A binder for this site has to satisfy two kinds of chemistry at once. The target, a SHOCT domain-containing protein from Kwoniella, offers a short strand whose backbone can take hydrogen-bonding partners, and beside it helices that mix greasy side chains with charged ones. All structures and outcomes here are model predictions, and none comes from an experiment.

The target sequence is: MSAENKEPTPQEIVNQIRELEKKGIIKLDSDAKGTVDKIENGSIPPSDPRVKGIGKLLSGLAVLGAGDTKMNAERALAEYLKSIKNP

The starting design, a 92-residue minibinder, is: SKNSIPMIISEKIFKRIVKMINELEEGQILIMFLEDKYQNLKIVIALSKGKFFLTITDLRSKEEKVFTKVFPSKKALIDFFRRAKNKEITLN

Backbone model:
Amino acid sequence: MSAENKEPTPQEIVNQIRELEKKGIIKLDSDAKGTVDKIENGSIPPSDPRVKGIGKLLSGLAVLGAGDTKMNAERALAEYLKSIKNP
Amino acid sequence: SKNSIPMIISEKIFKRIVKMINELEEGQILIMFLEDKYQNLKIVIALSKGKFFLTITDLRSKEEKVFTKVFPSKKALIDFFRRAKNKEITLN
Repeated sequence: MSAENKEPTPQEIVNQIRELEKKGIIKLDSDAKGTVDKIENGSIPPSDPRVKGIGKLLSGLAVLGAGDTKMNAERALAEYLKSIKNP
Repeated sequence: SKNSIPMIISEKIFKRIVKMINELEEGQILIMFLEDKYQNLKIVIALSKGKFFLTITDLRSKEEKVFTKVFPSKKALIDFFRRAKNKEITLN
């Protein structure tokens, strides 16, 4: 596992996902909203695959979304898939 | 590749998926988790240029097995999930 300094903290993940949700870029179902709440209050450890999976998606979105509030979803998924296959 | 992911959804979850897909707008990304005693899946759906881009990740596997598919319409995507309603399917 590469422990680079760019891995987001759980709190950074929560802040970013809520910001994107507020901007209407991301939609969360009720279970996903509950998961984000549990990350925020510490009920889910940082090692949980859901935390890491959301973090990887957010990193891909940040790379592609420079200066634009609406993401090219096709590119975002491609970058996410690359991050899963080549962590 | 041995990227085989079993998936089954309840009637309740299927109706939720349909509702969220119907509410999804161009350029938006929908994130859902499906966790129960048999599965732990992350479902990501993006709508771009009228096409639906689906990614399902099996969070139980060490390699995080991933299934991807592009659907030409909302109906095609919903029909895909309907196949898994109360019936286990295998994603390859």

The binder's second strand pairs with the target's, I29 and I31 making backbone hydrogen bonds to target I25, K27 and D29. The neighboring binder strands face the target's helices. Each trial mutates the current lead, the best design so far, which is initially the starting design.

Trial 1 makes the loop mutations L59A and E64Y, and the predicted effect is neutral. Binder L59 rests against target P49 and R50, while E64 forms a salt bridge with target K56. In the variant the binder shifts, leaving A59 only grazing target L81, I84 and K85 and putting Y64 against L81. New hydrophobic contacts elsewhere may offset those lost. Neither mutation is kept.

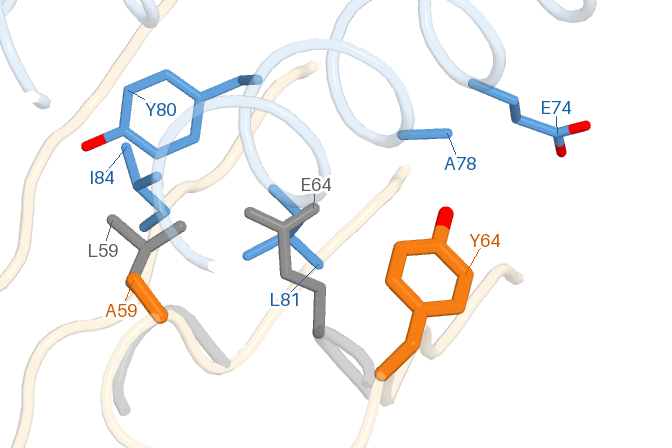
E64Y and L59A near target Y80, L81 and I84, with the old binder laid onto the new pose; old side chains are gray, new ones orange and target residues blue. Throughout, dashed lines are the polar contacts of just the one model drawn; the discussion ignores those that don't recur across predictions.

In trial 2, L30F, the modelled interface deteriorates. Binder L30, on the pairing strand, lies against target K27. The phenylalanine also reaches target D29, but binder R16 and M20 lose their packing against that aspartate. The ring probably crowds its helical neighbors, and L30 stays.

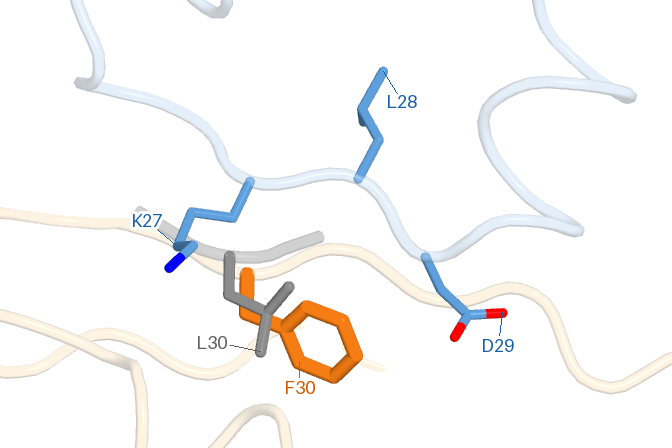
L30F with target K27, L28 and D29.

Trial 3, Q28E, is computed to be strongly unfavorable. Binder Q28, early in the pairing strand, hydrogen-bonds to the backbone of target G24 and leans on K27. With glutamate, the binder can no longer be placed reliably. The side chains have nearly the same shape, but an amide can donate a hydrogen bond to a backbone carbonyl and a carboxylate cannot, which may explain the loss.

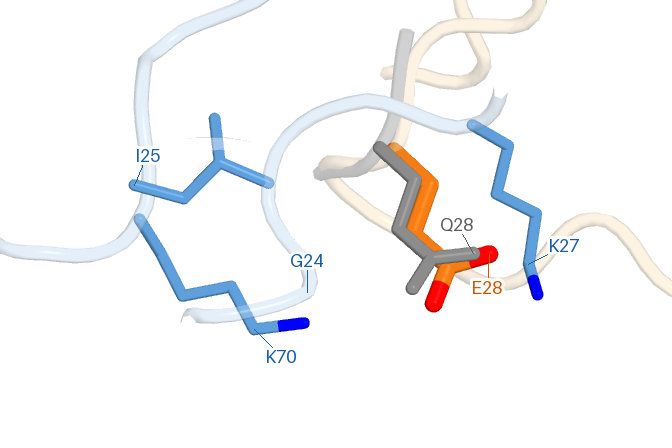
Q28E near target G24, I25 and K27, with the variant laid onto the earlier design's pose.

Trial 4 combines G27L and S48A, and the predicted effect is negative. Binder G27 in strand 2 only brushes target I25, as S48 in strand 3 does target E74. The new leucine meets E74, while the alanine holds no consistent contact. Placing a greasy group by a carboxylate could be costly, as could losing glycine's flexibility or serine's hydroxyl. Both mutations are dropped.

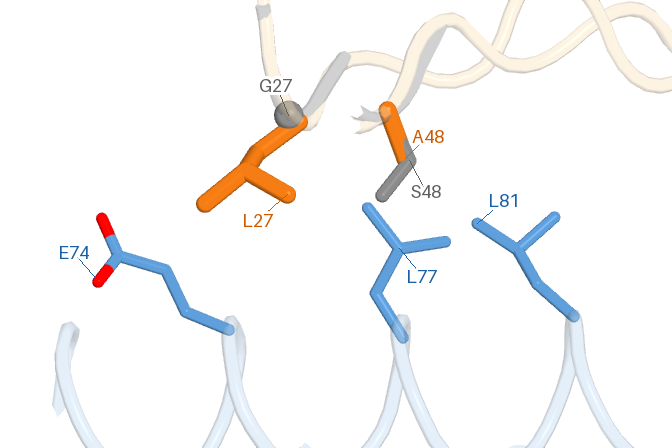
G27L and S48A near target E74, L77 and L81, with the old binder laid onto the new pose.

With N40L in trial 5, the modelled interface improves. Binder N40, in strand 3, hardly reaches target R50, whereas leucine settles against both P49 and R50. A proline ring and the methylenes of an arginine offer nonpolar surface, which plausibly suits leucine better than a small amide. This variant becomes the current lead.

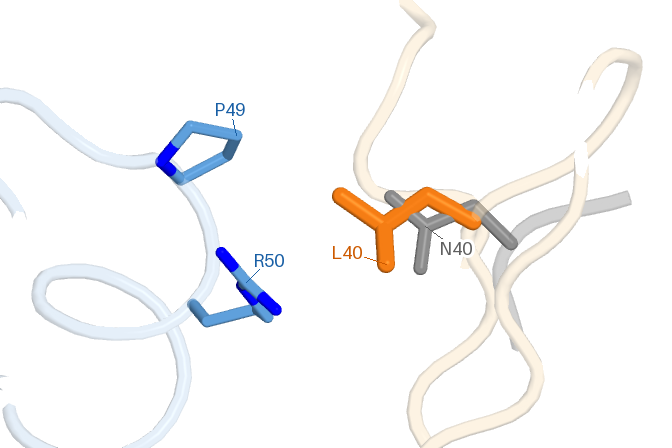
N40L with target P49 and R50.

Trial 6 pairs I31L with K42Q and is computed to be favorable. On the pairing strand, L31 preserves isoleucine's backbone bonds and its contacts with target I26, L28 and L57. In strand 3, Q42 keeps the lysine's hydrogen bond to the backbone of target G53 and adds one to Y80, which the lysine had made in the starting design. Binder I29 also gains target I26 and L61, and V44 gains target L57. A neutral amide may fit this enclosed polar spot better than a charge, though the two mutations cannot be credited separately. Both are carried forward.

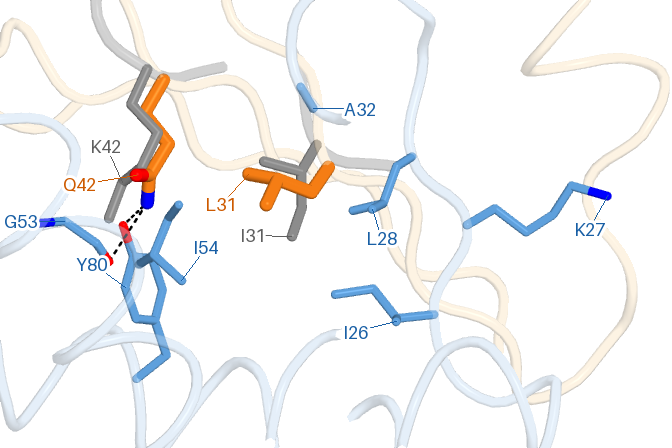
I31L and K42Q with target I26, L28, G53 and Y80.

Trial 7, E35R, leaves the modelled interface about as good as before. Binder E35, in strand 2, forms a salt bridge with target R50, and arginine puts a like charge there instead. That so drastic a swap matters so little suggests an exposed pair, screened by water. The current lead keeps E35.

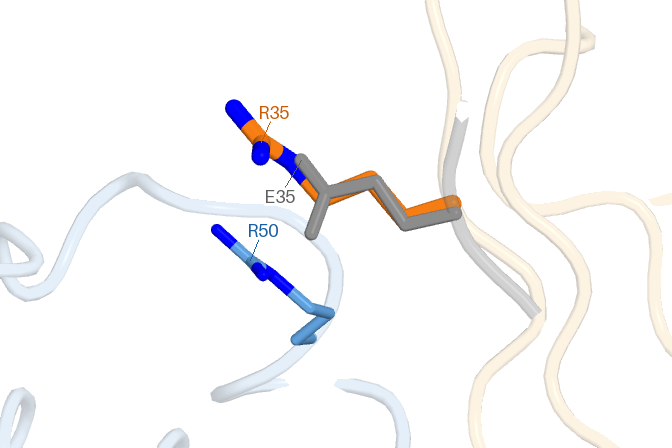
E35R with target R50.

For L30I in trial 8, the predicted effect is negligible. Isoleucine draws back from target K27, while binder M20 moves against it. Binder S48 gains a hydrogen bond to target E74 as F53 loses touch with that residue. Position 30 seems to tolerate a leucine-sized side chain better than a ring, and L30 remains.

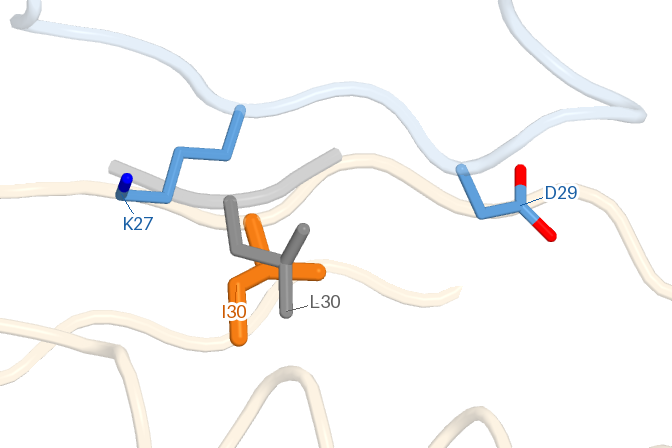
L30I with target K27 and D29.

Trial 9 brings M20Y, T55I, T57H and T68S, and the predicted effect is positive. In the binder's first helix, Y20 keeps methionine's contact with target D29 and adds a hydrogen bond to the backbone of S30. In strand 4, I55 extends threonine's contacts with target Y80 and L81 to L77, and H57 lies against target K56 and I84, where threonine only skimmed Y80 and I84. In strand 5, S68 touches target L81 as threonine did. Binder I29 gains target A73 and L77, although a few contacts elsewhere are lost. Fuller coverage of the target's last helix is a plausible cause, but no mutation is isolated. All four enter the current lead.

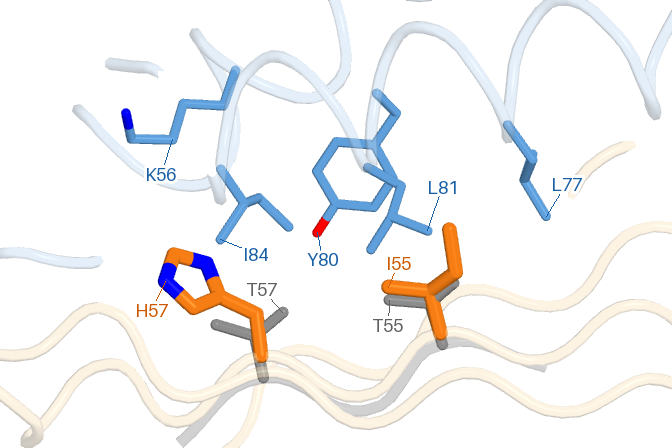
T55I and T57H with target K56, L77, Y80, L81 and I84.

Trial 10 introduces R16L, S48R, F53M and L59G, with a strongly negative predicted effect. In the current lead, binder R16 forms a salt bridge with target D31, S48 and F53 border target E74, and L59 covers target P49 and R50. The variant has no dependable pose, so its contacts cannot be read. Removing a charge pair while trimming hydrophobic cover may be too much at once, and the set is discarded.

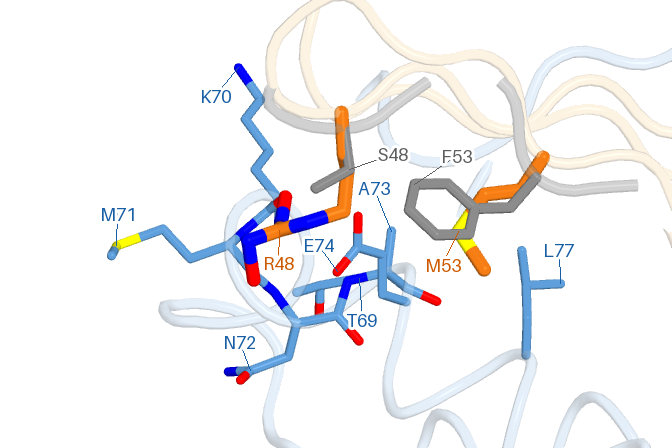
S48R and F53M near target M71, A73, E74 and L77.

Under Y20E, L31I, F53R and I55F in trial 11, the modelled interface deteriorates sharply. Binder E20 gives up the bond to target S30 for a salt bridge with K27, and R53 forms another with target E74. Binder I31 keeps the strand pairing but trades target A32 for I26. Binder F55 loses target Y80, and V44 loses both target Y80 and L57. The added salt bridges apparently cannot make up for looser packing, and nothing is kept.

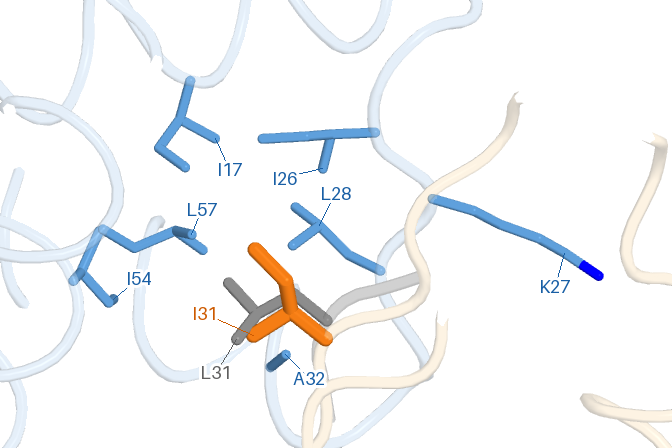
L31I with target I26, L28, A32 and L57.

Trial 12 makes R16E, Q28H, L31K and M32F, a combination computed to be highly unfavorable. The original binder residues engage target D31, the G24 backbone, the L28 and L57 patch, and D29, respectively, while the variant finds no trustworthy placement. Glutamate facing an aspartate and lysine entering a greasy patch are both likely liabilities, but the blame cannot be assigned, and all four are dropped.

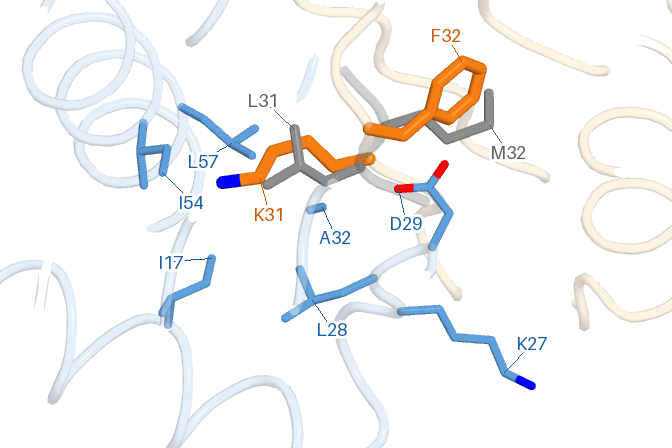
L31K and M32F near target L28, D29 and L57, with the variant laid onto the earlier design's pose.

The predicted effect of trial 13, I29F with A46Q, is roughly nil. Binder F29 retains the backbone pairing and target I26, L61 and L77, exchanging M71 and A73 for L64. In strand 3, Q46 still touches target L77 but loses alanine's contact with A73. This hydrophobic region seems able to accommodate larger groups without rewarding them, so the current lead stands.

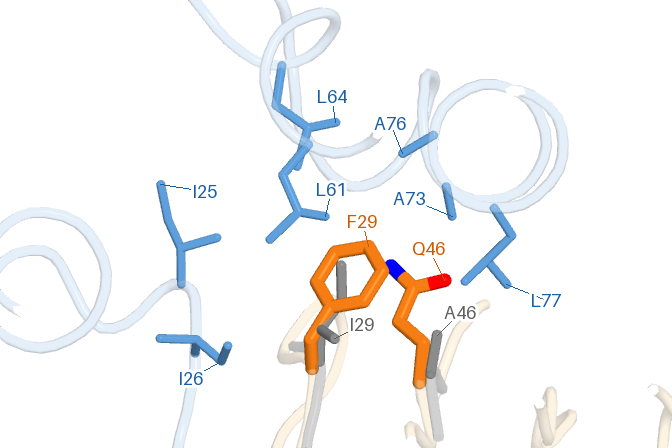
I29F and A46Q with target I26, L61, L64, A73 and L77.

Trial 14, E64G, is computed to be neutral. By now this binder loop glutamate sits only at the fringe of target K56 and I84, and glycine retains just a faint contact with I84. Binder Q42 loses a bond to the target I54 backbone and H57 loses target K56, with little consequence. The position appears peripheral, and E64 stays.

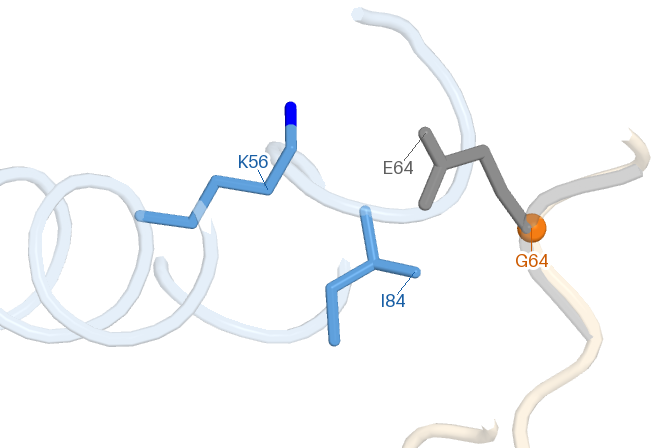
E64G with target K56 and I84.

With S68N in trial 15, the modelled interface holds steady. Both binder side chains touch target L81, and binder L31 loses its contact with target A32. A small polar residue seems adequate at this spot in strand 5, and serine is retained.

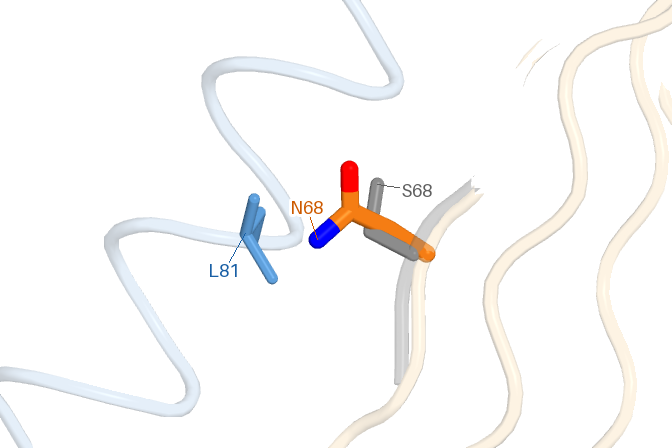
S68N with target L81.

Trial 16 combines Y20K, L31I, Q42L and A46S, and the predicted effect is markedly negative. Binder K20 stays by target D29 but loses the bond to S30, I31 again swaps target A32 for I26, and S46 loses target A73. Binder L42 still touches target G53 but cannot make glutamine's hydrogen bonds to the G53 and I54 backbone or to Y80. Leaving those polar groups without their partner may contribute, despite new polar contacts from binder H57 and E64. None of the four is kept.

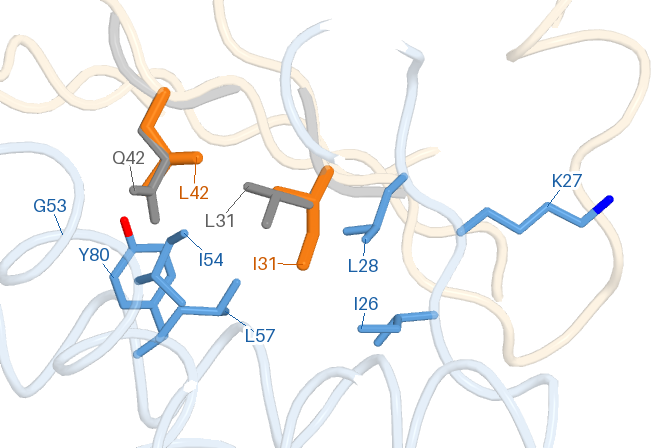
L31I and Q42L with target L28, G53, I54, L57 and Y80.

Trial 17, V44I with S68T, is computed to be unfavorable. Binder V44, in strand 3, fits among target L57, L77 and Y80, and isoleucine loses L77. Binder T68 touches target L81 as serine does, but V66 loses that contact. Since position 68 tolerates asparagine, crowding at 44 is a reasonable but untested explanation. The pair is rejected.

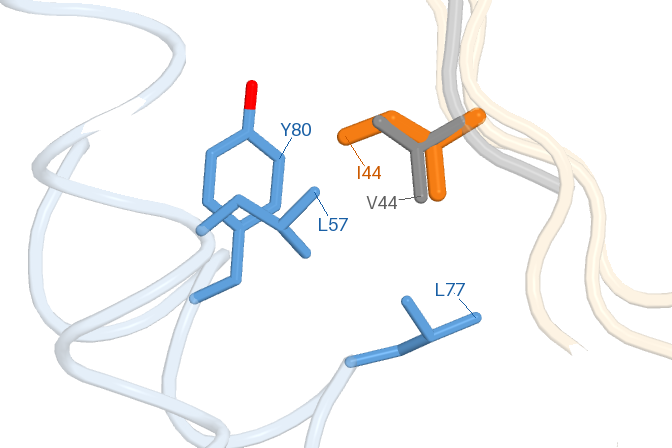
V44I with target L57, L77 and Y80.

In trial 18, L40F, F53L, I55L and L59M, the modelled interface deteriorates greatly. Binder F40 touches target P49 as well as R50, while M59 loses R50. Binder L53 moves from target E74 to L77, and L55 loses L77. Binder I29 also loses target L77, and V44 loses Y80. All four replacements are hydrophobic, so shape is the likelier problem than polarity, and the current lead is unchanged.

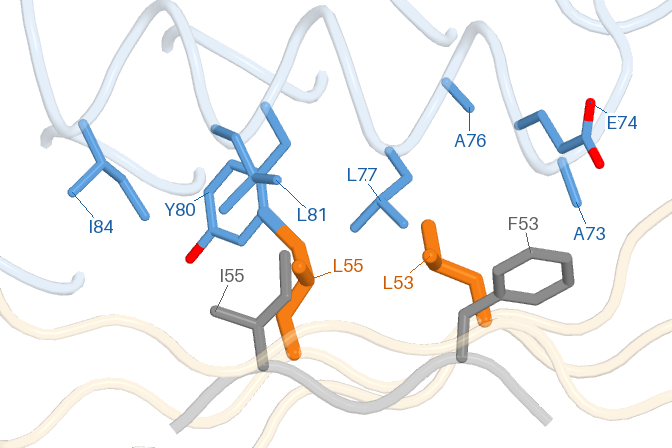
I55L and F53L with target E74, L77, Y80 and L81.

The best design overall is the one from trial 9, carrying M20Y, I31L, N40L, K42Q, T55I, T57H and T68S. It is predicted to be far better than the start, with a confidently modelled interface.

Its sequence is: SKNSIPMIISEKIFKRIVKYINELEEGQILLMFLEDKYQLLQIVIALSKGKFFLIIHDLRSKEEKVFSKVFPSKKALIDFFRRAKNKEITLN

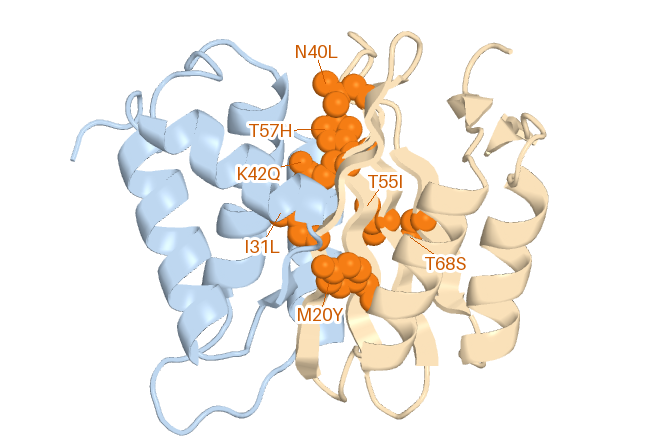
The whole final complex, with the target pale blue, the binder pale orange and side chains that differ from the start as orange spheres.

The predictions favor a binder that pairs its strand with target I25 to D29, using hydrophobic residues at binder positions 29 and 31 and glutamine at 28 to reach the G24 backbone. Beside this, they favor closely fitted nonpolar side chains: V44, A46 and I55 over the target's L57, L77, Y80 and L81 surface, and leucine at 40 against target R50. The best design also has F33 by target I54, an amide at 42 for the target's G53 backbone and Y80, tyrosine at 20 for target S30, histidine at 57 by target I84 and arginine at 16 for target D31, though none of these is tested alone. Binder positions 35, 64 and 68 look permissive.

The predictions disfavor an acid at binder position 28 and an aromatic ring at 30. Less certainly, because the mutations come in groups, they warn against a charge at 31, a purely greasy residue at 42, reshaping 44 or 55, and giving up snug packing for surface salt bridges.